Researcher: The surface this nanobody covers is a helical patch on the chemotaxis protein CheY from Sporocytophaga, hydrophobic at one end and positively charged at the other.

The target sequence is: MPYFNTILLVDDDFVNNFITERTLRRSNIAREVKTVRNGEEALTFLTEQINRTPELIILDVNMPEMNGIDFLKNFKKMVLEKNIKVVLLTSVISPGQESSISRLGFEDIMIKPFTEEKLLKILKKDLIAR

The starting nanobody is: QVQLQESGGGLVQAGGSLRLSCKASGIISNIKYETWYRQAPGKERELVALILSDGDSNTVDSVKGRFTISRDNVQNTVYLEMNNLKPEDTAVYYCNAKGPGTEGTYWGQGTQVTVSS

The two are predicted to dock like this:
Amino acid sequence: MPYFNTILLVDDDFVNNFITERTLRRSNIAREVKTVRNGEEALTFLTEQINRTPELIILDVNMPEMNGIDFLKNFKKMVLEKNIKVVLLTSVISPGQESSISRLGFEDIMIKPFTEEKLLKILKKDLIAR
Amino acid sequence: QVQLQESGGGLVQAGGSLRLSCKASGIISNIKYETWYRQAPGKERELVALILSDGDSNTVDSVKGRFTISRDNVQNTVYLEMNNLKPEDTAVYYCNAKGPGTEGTYWGQGTQVTVSS
């Protein structure tokens, strides 16, 4: 049984999206992986696809148009936000970006590349924190 | 270092086929993945296809079903099979290889593909 029904992957990089989606499918972590290429597409998916609400968002911080932090600001205002886990996936993060993400209430940052091991460590941390 | 050399470009009629080759030489054991890009006159370079070191591959939607990427690990050559070519496929095609972390990427010189109507 997969951990999640739907994961939303938000990243503008075609190569990273292919690698990450392939890892998620091979590890049977998700039944469905939806990939979008920027924050605006992510918000549109969340508002227009109400019966496919993801349980996890894997979000790149550095994207053109609507970047990951701008996405989080808008996402924080949504009613369904509290029911969705967010993991940030990035190659580089500045102290300013990290502070902004923390102030918005998001703590789970993964440095690329995406791996099942890194994700499971984050998910197990949530279980233990009870 | 890695050197890449493309070949197989040329002039072809619409509906025709070409097979591009990208031969890698030098220190190639560290290549993580290869890609094909193309650039039409006056346009930005765009990704067309990728292949990972384990052979898994994908193509962008605009060429899905028409283009196939593959690799011959004995000859260290990556291929782009292009079928049902359209005038819109006219471009210089570049091979690219991604090395480990700090080495960055390597580019070929490009090969011209021209599809006549």

How do they meet?

Modeller: The binder's Y33 in CDR1, framework residues L47 and V60, and L50, L52 and N58 in CDR2 cover the target's F14, V15, F18 and I19. Binder D54 and D56 form salt bridges with target R22 and R26. Numbering is sequential along each chain, with no antibody scheme. All structures and binding effects here are computed, not measured.

Researcher: What does the first step, D54E, S57P and T59V, do to the nanobody?

Modeller: It is predicted to impair binding. D54 pairs with both target arginines beforehand, while S57 and T59 only graze the surface. The variant has no reliable pose, so the cause is unclear.

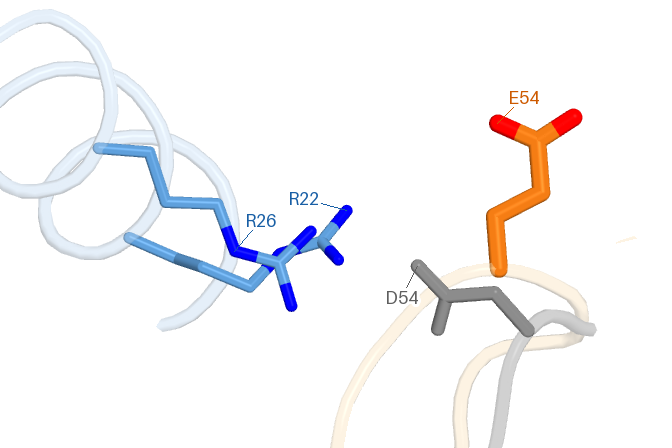
D54E beside target R22 and R26, with the old side chain gray, the new one orange and target residues blue. These views use one predicted model apiece and draw its polar contacts as dashes; the text follows the consensus of the predictions, so the two can differ.

Researcher: How about Y33F, L50I and S57G?

Modeller: The modelled interaction gets weaker. Originally Y33 rests on target V15, and L50 on F14, V15 and F18. Their replacements cannot be placed confidently, and no single mutation can be blamed.

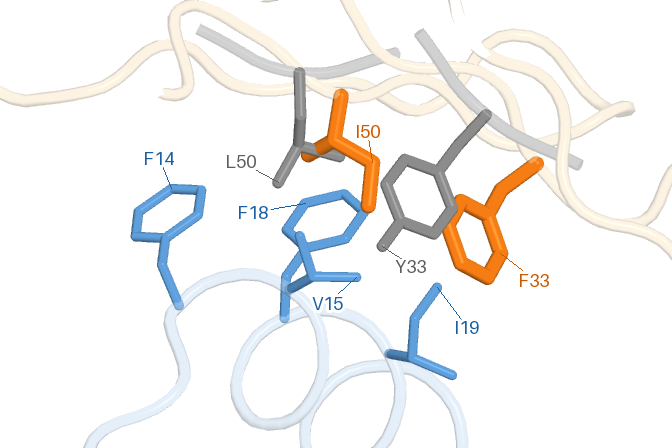
L50I and Y33F with target F14, V15, F18 and I19.

Researcher: And S57N, K98R and G104E?

Modeller: Predicted binding is about the same, so they are not kept. Position 57 still brushes target F18, and the two CDR3 positions make no lasting contact before or after.

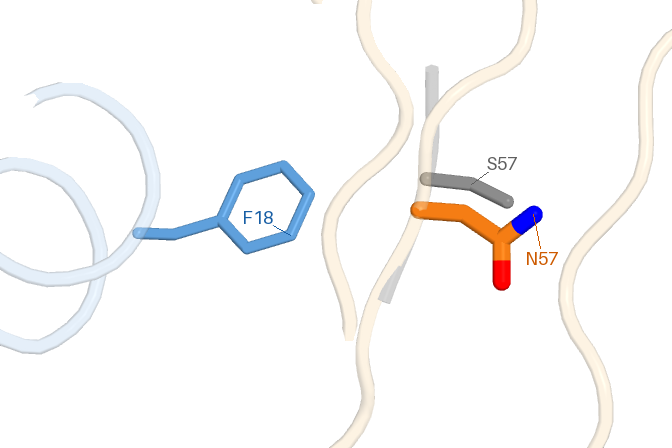
S57N beside target F18.

Researcher: What follows from Y33F with N58D?

Modeller: The pair is predicted to diminish binding. Y33 starts against target V15 and N58 against F14 and F18, but the variant finds no dependable position. A charge beside those rings may be costly.

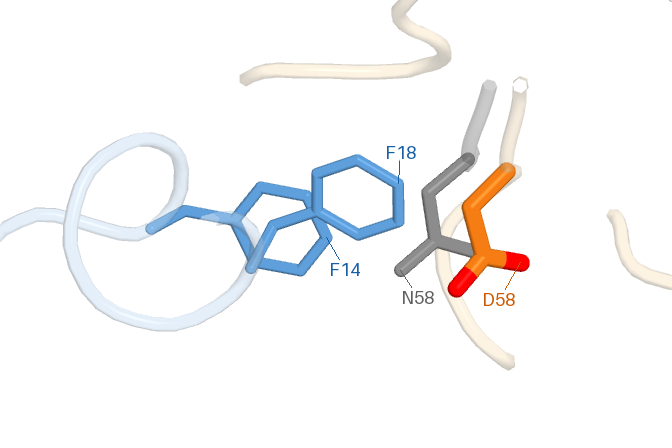
N58D beside target F14 and F18.

Researcher: What about K32Y and D54F?

Modeller: They are predicted to be harmless but no help. Unlike the lysine, Y32 reaches target P113 and T115, while F54 trades the salt bridges for packing against R26. Binder Y33 gains target I19 and L47 gains V15, but V60 leaves F14. Gains and losses may cancel.

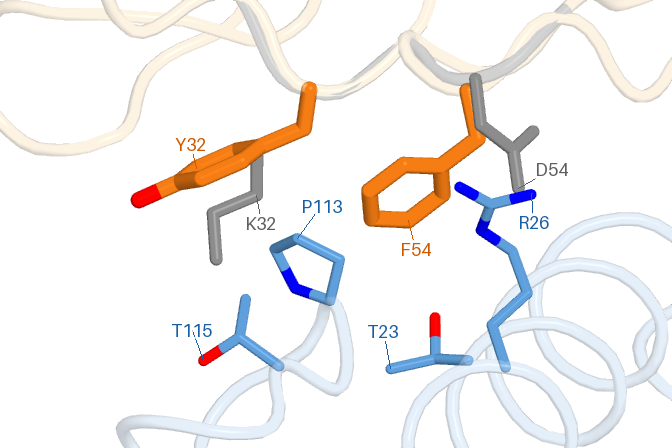
D54F and K32Y with target T23, R26, P113 and T115.

Researcher: And K32Y alone?

Modeller: The modelled interaction holds level. The new ring lies against target I19 and P113, and binder Y33 also reaches I19. Extra contact is evidently not enough, and the start remains the running best.

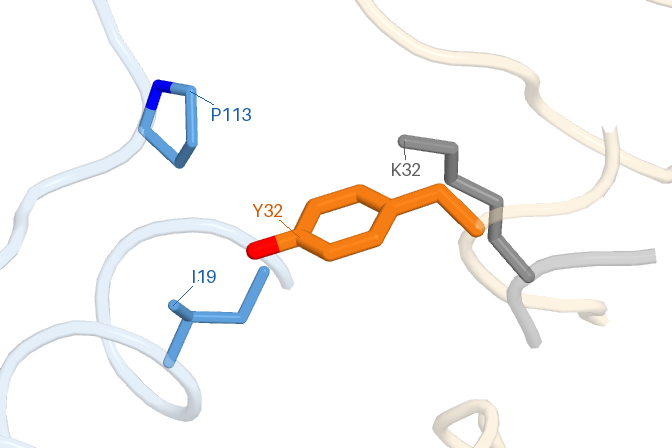
K32Y beside target I19 and P113.

Researcher: What does N58D do by itself?

Modeller: It is predicted to be harmful. The neutral amide sits against target F14 and F18, whereas aspartate yields no trustworthy pose. Their shapes are similar, so the likely cost is stripping water from a charge at a hydrophobic surface. That could also explain the result alongside Y33F.

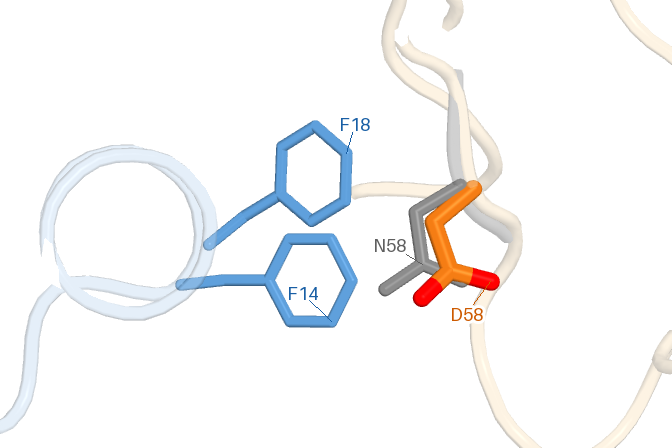
N58D overlaid on the earlier pose, with target F14 and F18.

Researcher: How do L50Q, N58Y and T59S fare?

Modeller: They are predicted to impair binding. L50 and N58 both cover target F14 and F18, with T59 at the fringe, and the new arrangement is uncertain. Glutamine may be too polar or tyrosine too bulky.

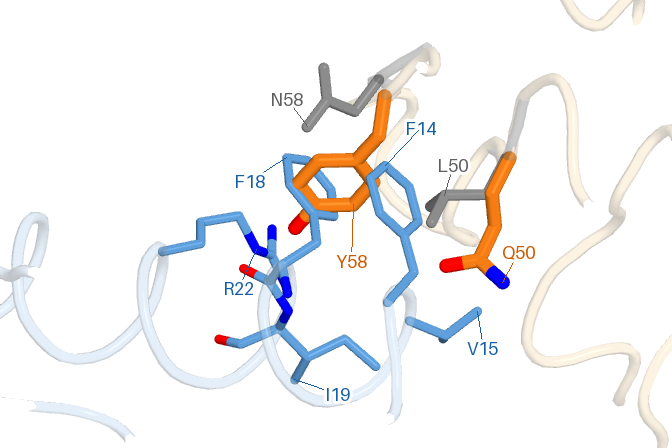
N58Y and L50Q with target F14, V15, F18, I19 and R22.

Researcher: What about K32Y, L50I and K98H?

Modeller: This step is predicted to improve binding and becomes the running best. Where neither lysine held a contact, Y32 meets target I19, P113 and T115, and H98 meets P113. I50 keeps target V15 and F18 and exchanges F14 for I19. Binder Y33 and L47 gain contacts, though D56 leaves target F18. The rings plausibly suit the target loop's proline, but since K32Y alone is neutral, at least one companion seems necessary.

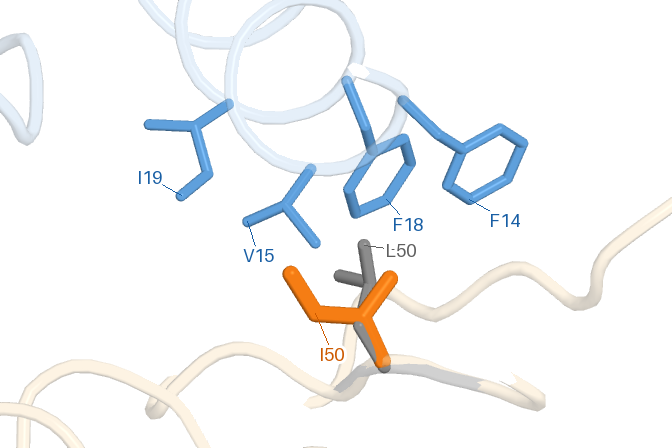
L50I with target F14, V15, F18 and I19.

Researcher: From that design, what do Y32F and D56N do?

Modeller: The modelled interaction gets much weaker, with no credible pose. The step removes both the hydroxyl of Y32, beside the target loop, and the charge that pairs D56 with target R22 and R26. Either loss could matter.

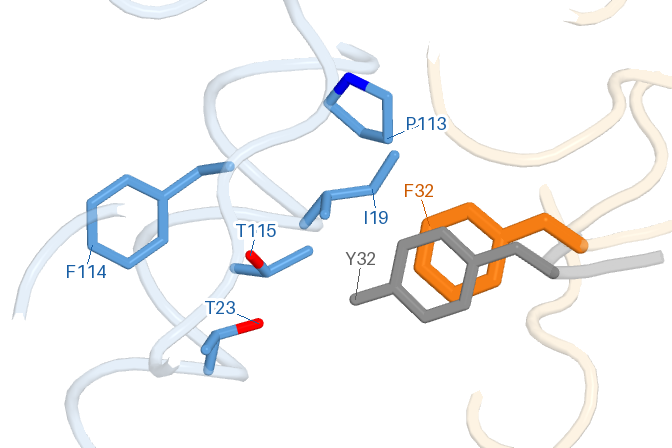
Y32F with target I19, T23, P113, F114 and T115.

Researcher: And S57L with H98K?

Modeller: They are predicted to diminish binding sharply. S57 only skims target F18, while H98 leans on P113. Losing that ring is a plausible cause, but the variant's placement is uncertain and leucine may contribute.

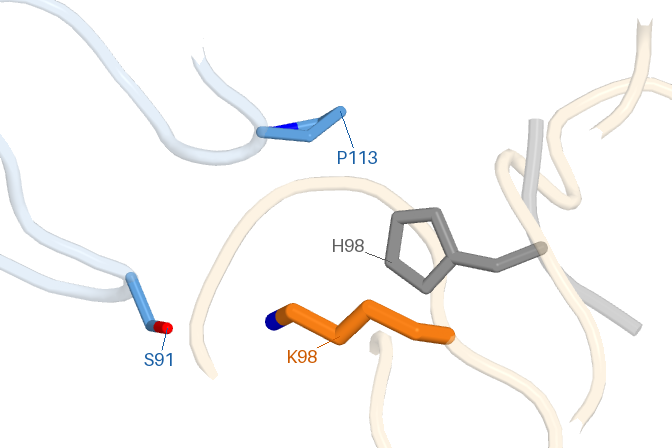
H98K beside target S91 and P113.

Researcher: What happens with P100R?

Modeller: It is predicted to boost binding and is carried forward. The proline's backbone hydrogen bond to target K118 gives way to glancing contacts with P113, T115 and K118, and binder T102 loses target I111. These contacts do not explain the gain.

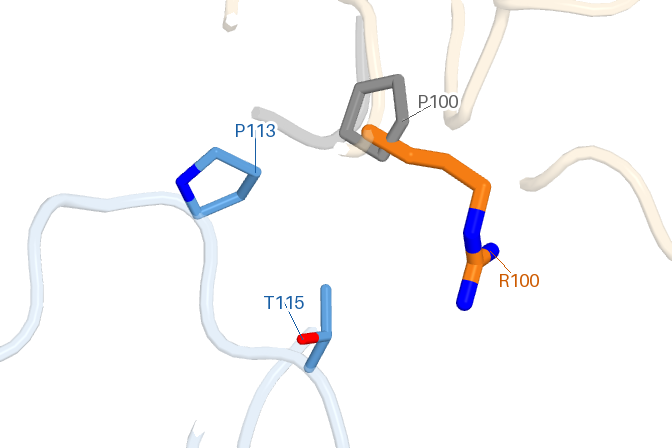
P100R beside target P113 and T115.

Researcher: What about Y32F on its own?

Modeller: That is predicted to be very harmful. In the running best, Y32 lies against target I19, P113 and T115 and hydrogen-bonds to the backbone of F114. Phenylalanine lacks only the hydroxyl yet gives no reliable pose, suggesting that this bond anchors the binder.

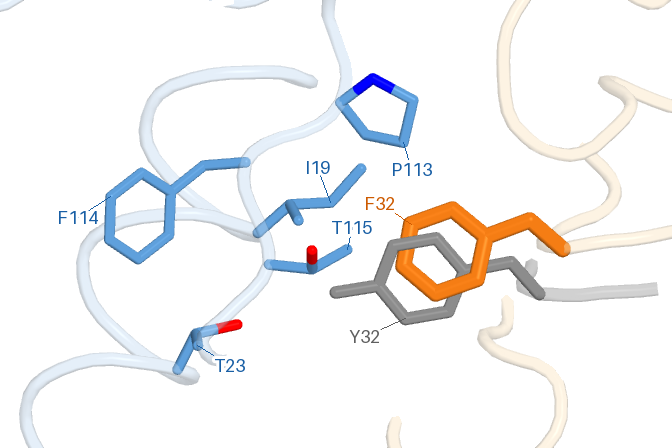
Y32F with target I19, T23, P113, F114 and T115.

Researcher: How about T59N and G99A?

Modeller: They are predicted to impair binding severely. Position 59 still grazes target F14, and position 99 loses only a faint touch on P113. So little change does not account for the drop, though CDR3 may need glycine's backbone freedom.

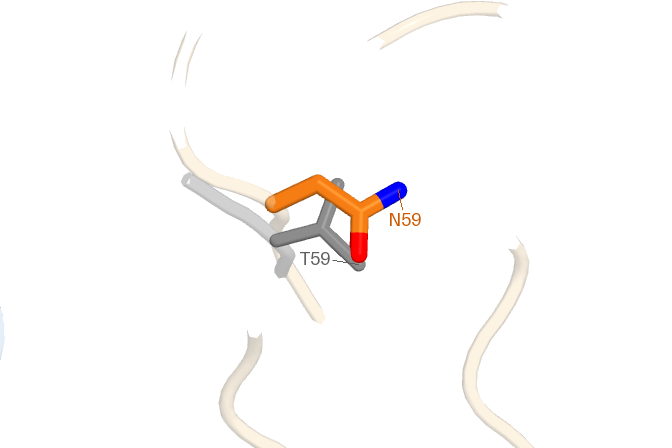
T59N, with no target residue close enough to draw.

Researcher: And Y33F with D54F?

Modeller: The modelled interaction gets much stronger, making this the running best. The ring at 33 shifts from target V15 and I19 to I19 and P113. F54 lies against target R22 and R26 in place of the salt bridges, and aromatic rings can suit arginine's flat, charged end. Binder D56 regains target F18, and R100 forms a salt bridge with target E116. Neither mutation can take sole credit. Both appear in earlier discarded variants, so context seems to matter.

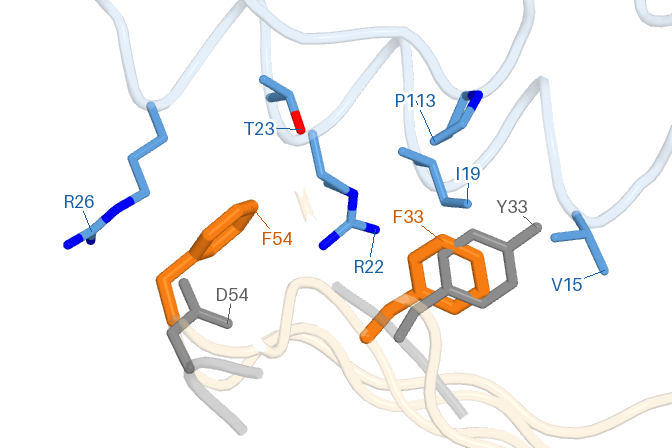
Y33F and D54F with target V15, I19, R22, T23, R26 and P113.

Researcher: What do D56F and S57R do?

Modeller: They are predicted to diminish binding greatly. F56 still contacts target F18 and R22 but loses the salt bridge to R22, while position 57 stays marginal. Removing an acid and adding a positive charge near the target's arginines is probably unfavorable.

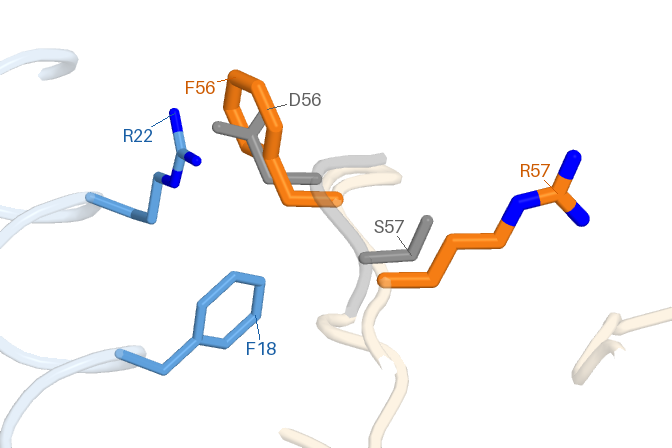
D56F and S57R beside target F18 and R22.

Researcher: And S57N alone?

Modeller: Predicted binding is essentially unchanged, so serine stays. Either small polar side chain just brushes target F18, which suggests little is at stake in this swap.

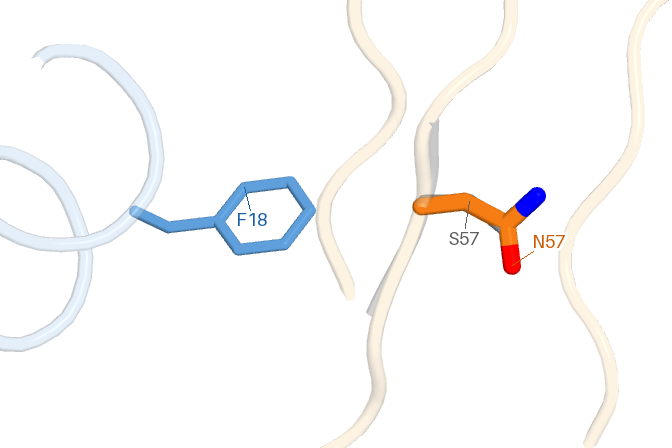
S57N beside target F18.

Researcher: What about I50V, F54Y and D56R?

Modeller: Together they are predicted to be very harmful, and the pose becomes uncertain. Beforehand I50 covers target F18 and I19, F54 covers R22 and R26, and D56 pairs with R22. Reversing that charge could cause repulsion, though the other mutations may share the blame.

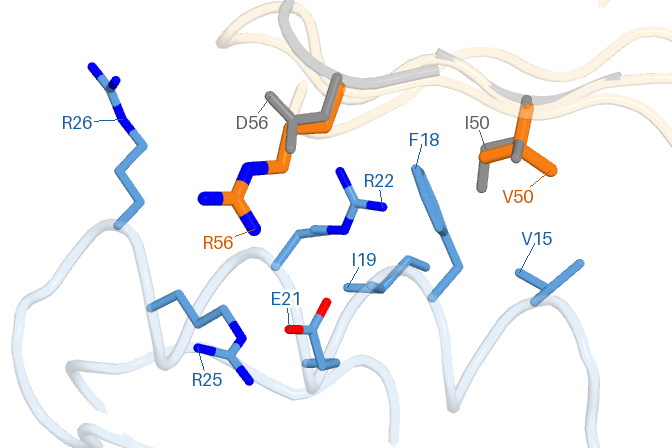
I50V and D56R with target V15, F18, I19, E21, R22, R25 and R26.

Researcher: Which design is best overall?

Modeller: The one carrying K32Y, Y33F, L50I, D54F, K98H and P100R. Its predicted binding is far better than the start's, and its interface is modelled with confidence.

Its sequence is: QVQLQESGGGLVQAGGSLRLSCKASGIISNIYFETWYRQAPGKERELVAIILSFGDSNTVDSVKGRFTISRDNVQNTVYLEMNNLKPEDTAVYYCNAHGRGTEGTYWGQGTQVTVSS

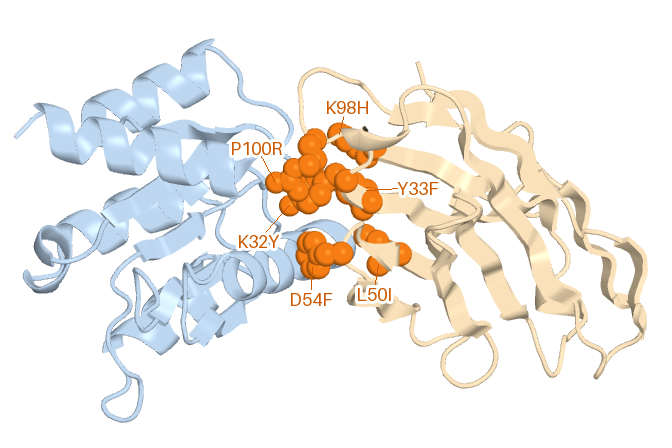
The whole final complex, with the target pale blue, the binder pale orange and side chains that differ from the start as orange spheres.

Researcher: So what does this target want from a binder?

Modeller: The predictions favor covering both the helix and the neighboring loop. Over target F14, V15, F18 and I19, they favor hydrophobic side chains at binder positions 47, 50 and 52, with a neutral asparagine at 58. Around target P113 they favor rings at binder 32, 33 and 98, particularly tyrosine at 32, which hydrogen-bonds to target T23 and the F114 backbone. In that setting, the target's arginines suit a phenylalanine at binder 54 and an aspartate at 56, while arginine at 100 complements target E116.

They disfavor removing the hydroxyl at binder 32 or putting a negative charge at 58. Less certainly, because those mutations come in groups, they also argue against replacing the binder's D56, H98 or G99.